Swapping residues in a nanobody against dynein light chain roadblock-type 1

The target is dynein light chain roadblock-type 1, a small subunit of the dynein motor that carries cargo along microtubules. The binder is a nanobody, numbered here sequentially along its chain.

Target sequence: MAEVEETLKRLQSQKGVQGIIVVNTEGIPIKSTMDNPTTTQYASLMHSFILKARSTVRDIDPQNDLTFLRIRSKKNEIMVAPDKDYFLIVIQNPTE
Starting nanobody: QVQLVESGGGLVQAGGSLRLSCAASESLSSINDMGWFRQAPGPEREFVATINLRNGSTYYRNSVKGRFTISRDNAKNTVYLQMNNMKPEDTAVYYCAAAVESDVLLGFFDYYWGQGTQVTVSS

Structure prediction before any mutation:
């Protein structure tokens, strides 16, 4: 967790970051910078999405594994990075 | 760390009522938000209701507004979910959660979860 804590501090200080949510492998939020309704909405939705993305990558090539998922929309960009112990969700301003 | 213990689950007929309790191991004054989430068969745990313990504001999932009420008893370190006019769709394991500020400068909250209590609504 110390390495995770240092990563979270660095990410939170970056320009354009709107919020950070850490969820466990079951999609349950364990740490967040956002309000409760927003945190639970993002956690639930992104957990469902990344599970499907992981299975898609593995179905295409069983020797491969998803390292991150990036969703850019008009108002923000959502990055989801899986790790063996958690998923990291970052909501940030769209670049450019 | 905050320990949370849910109680009050069980079997109820459609249209009936149940009240869930969530006892916290710490004073509610040390907790930012508490709330209820539920999980039917499937992978997702969905939001039901939350209360901001600092200002008393409450928030509800649309499908439970007007039927469910979240409240607190500071003396007992307990948050309640009153569930009225229950429907079969409300059948789930109900989890209590607490959000505690862990880093004021960075704005992080840590989440703590109870073990869950089964609620079953028969038709």

The nanobody sits on a surface built from two target helices, a strand and the loops beside it. One helix offers E5, L8, K9 and Q12; the strand offers I30, K31 and S32; N36, T39, T40 and S44 lie on the second helix. Most of the binder's contacts come from CDR3. L106 and F108 lie against the first helix, with F108 also reaching I20, K31 and T33. F109 and Y111 pair backbone to backbone with S32 and I30, much as neighbouring strands do in a sheet, and D110 forms a salt bridge with K31. Framework residues F37, E44, R45 and W113 add contacts around T40, S44, S48, I28 and P29. All the structures here are modelled, and the effect of each swap is read from a structure prediction model's confidence in the interface, not from an experiment.

The first step makes two swaps in CDR3, G107T and D110Q. G107 lightly touches the target's S32 and T33, while D110 holds the salt bridge with K31. Predicted binding is much reduced, so the parent sequence stays as it is. The model gives no trustworthy placement for either new residue. Glutamine is neutral and cannot replace the salt bridge, which may be part of the loss, but T107 arrives with it and the two effects cannot be separated.

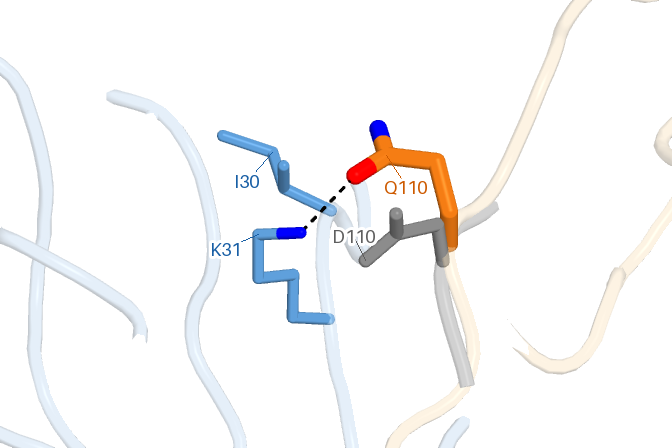
Close-up of D110Q, with the old side chain in gray, the new one in orange and the target's I30 and K31 in blue. Here and below, any dashes link polar atoms that lie close in one sampled model; the description keeps to bonds found in a majority of the models.

Next come Y59T, in CDR2, and G107S. Y59 has no lasting contact with the target, and G107 again only grazes S32 and T33. The pair ranks far worse than the parent sequence and is dropped. Neither residue is placed with confidence. Since Y59 does little at the interface, the added side chain at 107 is the likelier culprit, though this step does not isolate it.

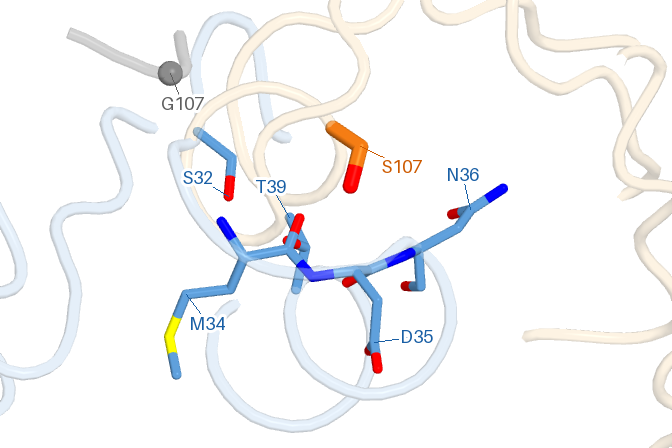
Close-up of G107S, the variant laid onto the earlier design's pose, with the target's S32, M34, D35, N36 and T39.

The following step pairs L106I with F108M. L106 packs against K9 and Q12 and also bonds to Q12 through its backbone; F108 covers L8, Q12, I20, K31 and T33. By the score, predicted binding is essentially unchanged, and the parent sequence is kept. I106 still packs on K9 and Q12 but loses the backbone bond, M108 rests on L8, K31, S32 and T33, and the binder's D103 gains a salt bridge with K9. The likely reading is that one greasy side chain stands in for another here, with small gains and losses cancelling.

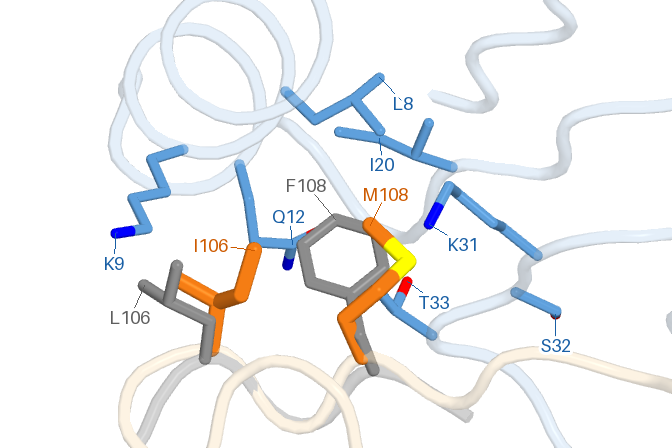
Close-up of F108M and L106I, with the target's L8, K9, Q12, I20, K31, S32 and T33.

Y111W is a single swap. Y111 packs on P29, I30, N36 and T39, pairs with I30 through its backbone, and makes a side-chain hydrogen bond to N36. The tryptophan version scores level with the parent sequence and is not carried forward. W111 keeps the packing and the pairing and adds T40, but the bond to N36 is gone. A larger aromatic surface probably makes up for the lost hydrogen bond.

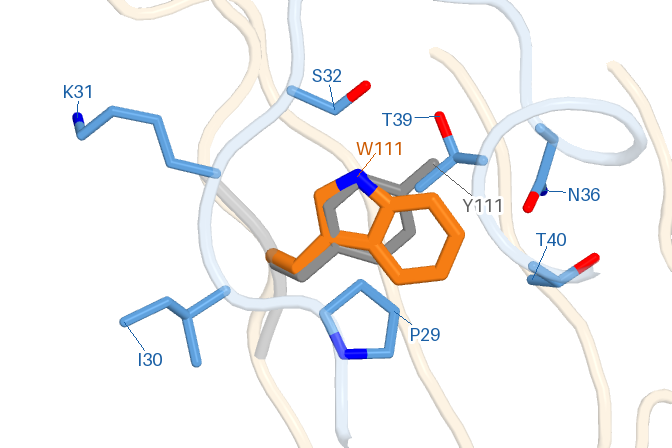
Close-up of Y111W, with the target's P29, I30, K31, S32, N36, T39 and T40.

Y111G tests the same position, and the same set of contacts, with no side chain at all. This variant is predicted to bind far worse, and the parent sequence stands. No reliable pose comes back for G111. With nothing else changed, the loss belongs to this swap, and the simplest inference is that glycine cannot supply the tyrosine's packing or its bond to N36.

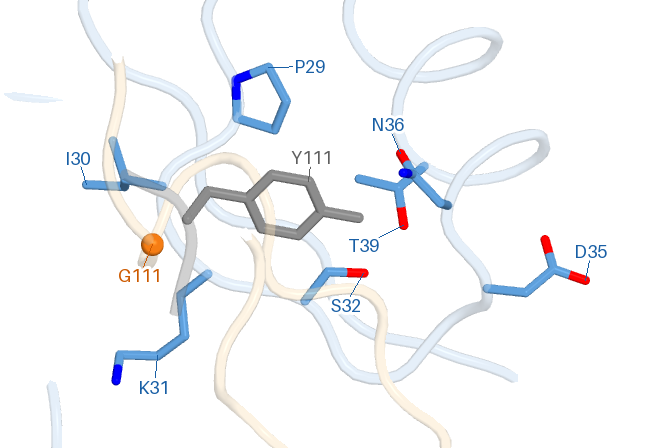
Close-up of Y111G, the variant laid onto the earlier design's pose, with the target's P29, I30, K31, S32, D35, N36 and T39.

Two aromatics change together in F109S and Y111S. F109 meets the target through its backbone pairing with S32, and Y111 has the contacts already described. The double swap is inferior by the score and is set aside. Neither serine is confidently placed. Serine is small and polar, so it probably cannot fill the space of the tyrosine ring, but how much the change at 109 adds is unclear.

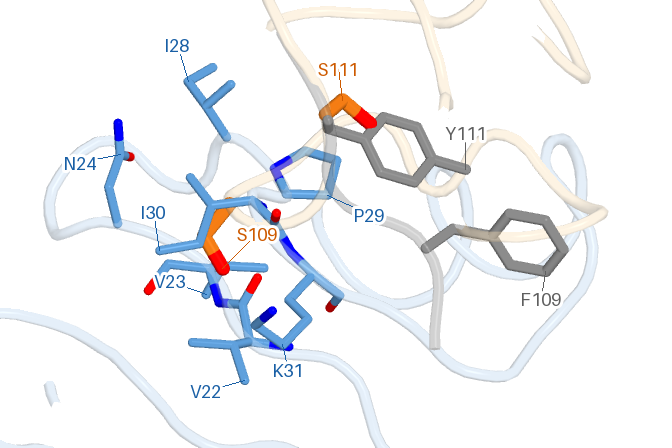
Close-up of Y111S and F109S, the variant laid onto the earlier design's pose, with the target's V22, V23, N24, I28, P29, I30 and K31.

L105I and F108L come next. L105 has no lasting target contact, and F108 packs on L8, Q12, I20, K31 and T33. Predicted binding is improved, and both swaps enter the parent sequence. I105 still has no steady partner, while L108 packs on L8 and S32, fewer residues than the phenylalanine reached. A compact greasy side chain may simply suit the spot near L8 better, but the contacts alone do not explain the gain, and the two swaps share it.

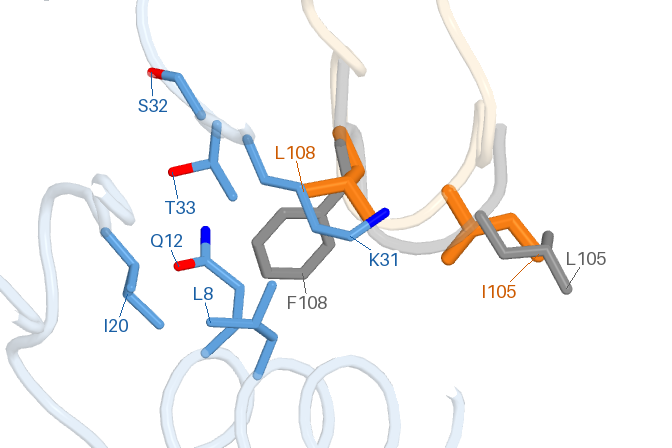
Close-up of F108L and L105I, with the target's L8, Q12, I20, K31, S32 and T33.

The next step joins G107D to Y111G, so the glycine that brushes S32 and T33 gains an acid, and the tyrosine packed around P29, I30, N36 and T39 loses its side chain. The result ranks far worse, and the parent sequence holds. The model is unsure where either residue goes. Y111G alone is already predicted to be very costly, so it could account for the drop, and the effect of D107 stays hidden.

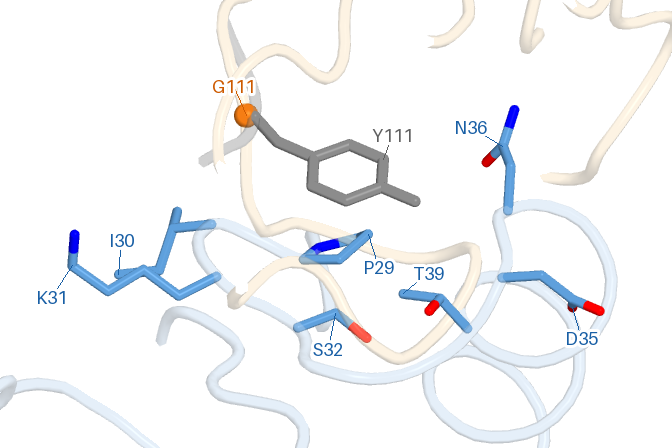
Close-up of Y111G, the variant laid onto the earlier design's pose, with the target's P29, I30, K31, S32, D35, N36 and T39.

L106P is made alone. In the current parent sequence, L106 packs on K9 and Q12. With proline there, the design is predicted to bind better, and the swap is carried forward. P106 itself has no steady contact with the target, yet its neighbour I105 now packs on E5 and K9. Proline restricts the backbone, so it may favour a loop shape that turns residue 105 toward the helix.

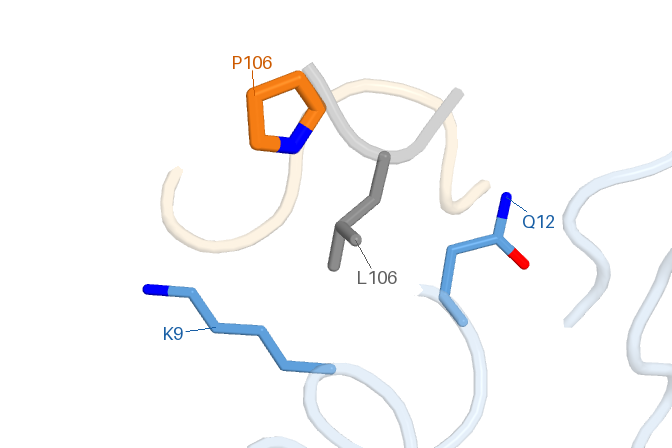
Close-up of L106P, with the target's K9 and Q12.

I105S and Y111R then alter both ends of the loop's contact surface. I105 packs on E5 and K9; Y111 packs on I30, N36 and T39, pairs with I30 and bonds to N36. The combination is predicted to bind worse and is not kept. S105 makes only slight contact with E5, K9 and Q12. R111 keeps the pairing and the bond to N36, adds a side-chain bond to the backbone of M34, and packs on I30, S32 and T39, while the binder's D33 and T50 also bond to N36. The extra polar contacts evidently do not rescue the score, perhaps because greasy and aromatic packing is lost.

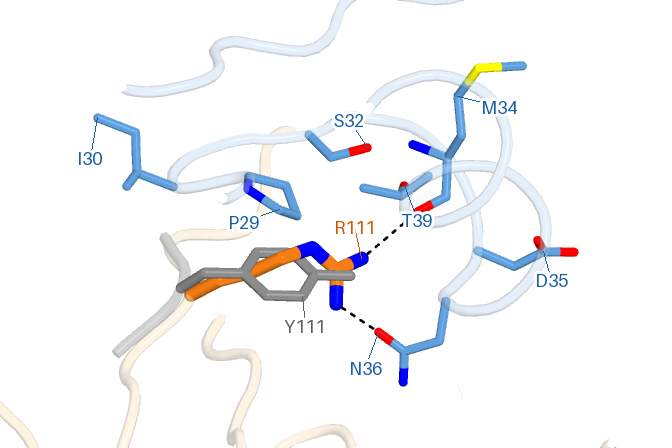
Close-up of Y111R, with the target's P29, I30, S32, M34, D35, N36 and T39.

Another pair follows: I105D, which puts an acid where isoleucine packs on E5 and K9, and G107R, which puts a long, positive side chain where glycine skims S32 and T33. Predicted binding falls sharply, and the parent sequence is retained. Neither new residue has a dependable position. An acid close to E5 is a plausible problem, as like charges repel, but R107 may be just as much to blame.

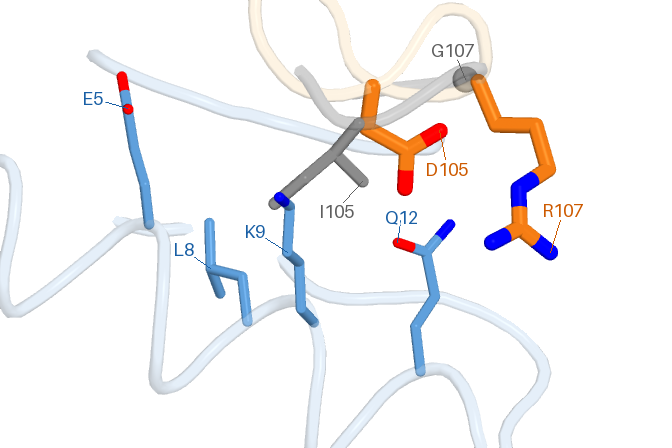
Close-up of I105D and G107R, with the target's E5, L8, K9 and Q12.

D103P changes a CDR3 residue with no lasting target contact in the parent sequence. The score barely moves, and the swap is not adopted. P103 has no steady contact either, which fits a position that the interface hardly uses.

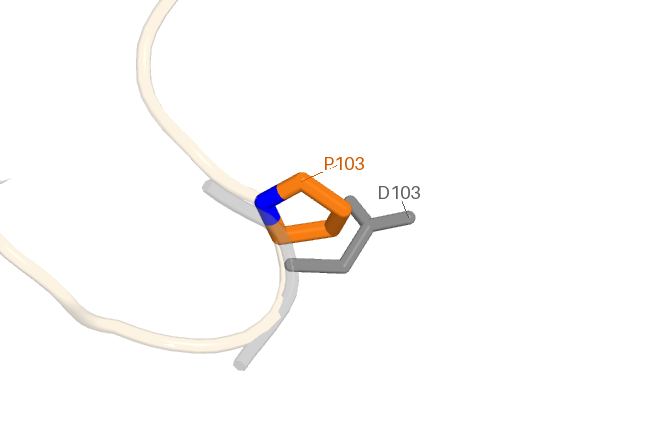
Close-up of D103P, where no target residue is close enough to be drawn.

G107A is the smallest possible side-chain addition at that glycine, and here it is joined by Y111S, which removes the ring that packs on I30, N36 and T39. The pair is far inferior by the score and goes no further. Both residues lack a confident pose. Losing the tyrosine's ring is a likely cause, while the methyl group at 107 cannot be judged separately.

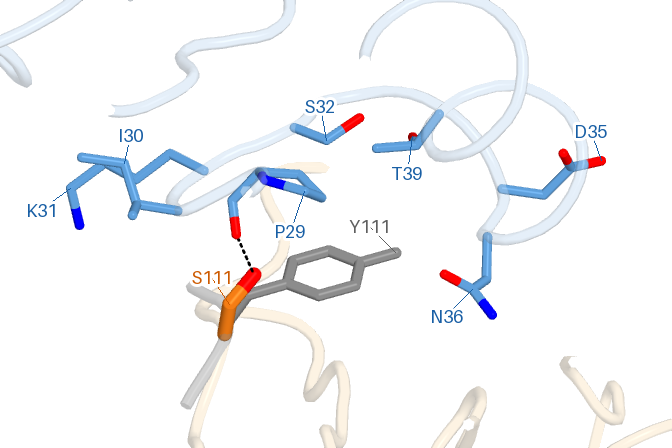
Close-up of Y111S, with the target's P29, I30, K31, S32, D35, N36 and T39.

A99I and F109Y are made together. A99 sits at the margin, just touching N36, and F109 pairs with S32 through its backbone. This version ranks far better, and both swaps join the parent sequence. The direct contacts of the two positions are the same as before, but framework F47 now packs on N36 and I105 reaches L8 as well. The swaps may help the loop settle, though the contacts do not account for so large a gain or show which swap matters more.

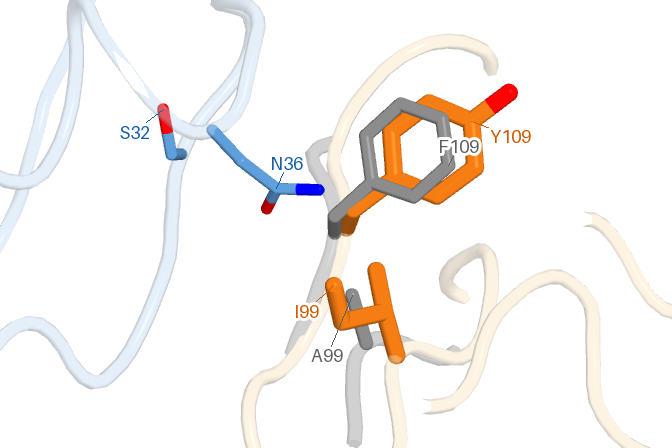
Close-up of F109Y and A99I, with the target's S32 and N36.

I99L and I105V revisit two positions with closely related greasy residues. I99 still just touches N36, and I105 packs on E5, L8 and K9. The pair is predicted to bind better than the parent sequence and replaces it. L99 keeps the same faint contact; V105 holds E5 and K9 but lets go of L8. Y111 now packs on K31 too, while D110 comes near E5, a like charge that should not help. The balance is favourable, but the contacts do not say why.

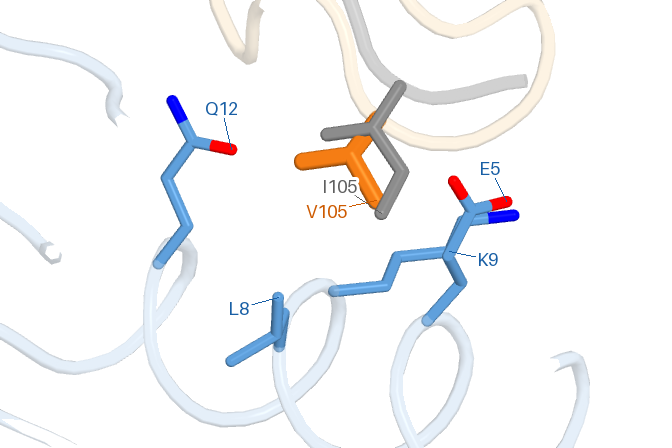
Close-up of I105V, with the target's E5, L8, K9 and Q12.

G107R returns, this time with L108Y. G107 lightly touches S32 and T33, and L108 packs on L8, K31, S32 and T33. Predicted binding is greatly reduced, and the parent sequence is unchanged. On paper the contacts grow: R107 brushes Q12 as well, and Y108 packs on L8, Q12, I20, K31 and T33 and bonds to the backbone of L8. Y111, however, loses K31. Bulk at these neighbouring positions may strain the loop, but the contact list does not settle it.

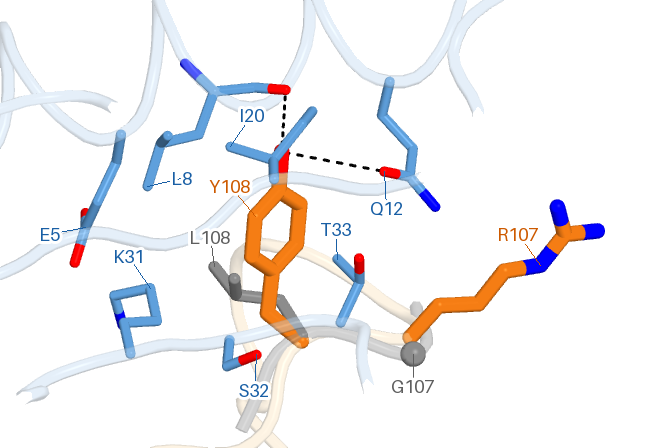
Close-up of L108Y and G107R, with the target's E5, L8, Q12, I20, K31, S32 and T33.

The best design overall is therefore the one carrying I99L and I105V on top of the earlier accepted swaps. Relative to the start it has A99L, L105V, L106P, F108L and F109Y, and it ranks far better by the score.

Best design: QVQLVESGGGLVQAGGSLRLSCAASESLSSINDMGWFRQAPGPEREFVATINLRNGSTYYRNSVKGRFTISRDNAKNTVYLQMNNMKPEDTAVYYCAALVESDVVPGLYDYYWGQGTQVTVSS

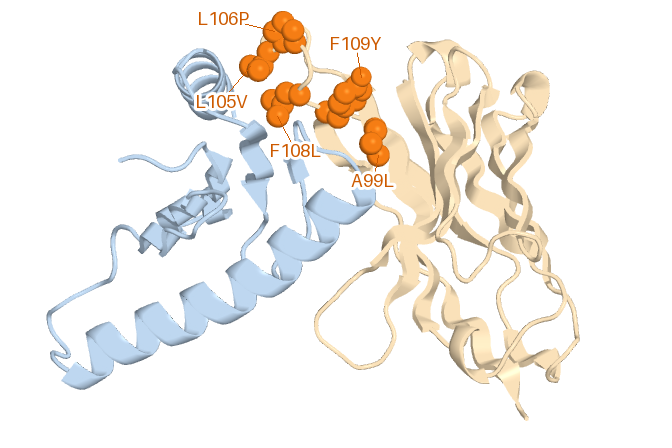
The whole final complex, target in pale blue and binder in pale orange, with the side chains that differ from the start shown as orange spheres.

For this target, the predictions favor a CDR3 that pairs with the strand and sets small greasy side chains against the first helix. Position 111 is the clearest case: it wants a large aromatic, tyrosine or tryptophan, against P29, I30 and T39. Glycine there is very costly by itself, and serine and arginine appear only in pairs that score worse. Position 108 favors a greasy side chain beside L8, with leucine in the best design and methionine tolerated alongside L106I; tyrosine fails only in company with R107. At 105, isoleucine or valine suits the patch by E5 and K9, whereas serine and aspartate occur in losing pairs. Proline at 106 helps on its own.

Position 109 pairs with S32 through its backbone, and tyrosine is the favored side chain there, although its gain is shared with the swap at 99. D110 is best left acidic to meet K31, with the caution that its one replacement came with a change at 107. Glycine 107 is also best left alone: every variant there, whether small, acidic or basic, sits in a pair that scores far worse, though none was tried singly. Position 103 has little influence, so effort is better spent where the loop meets the strand and the first helix.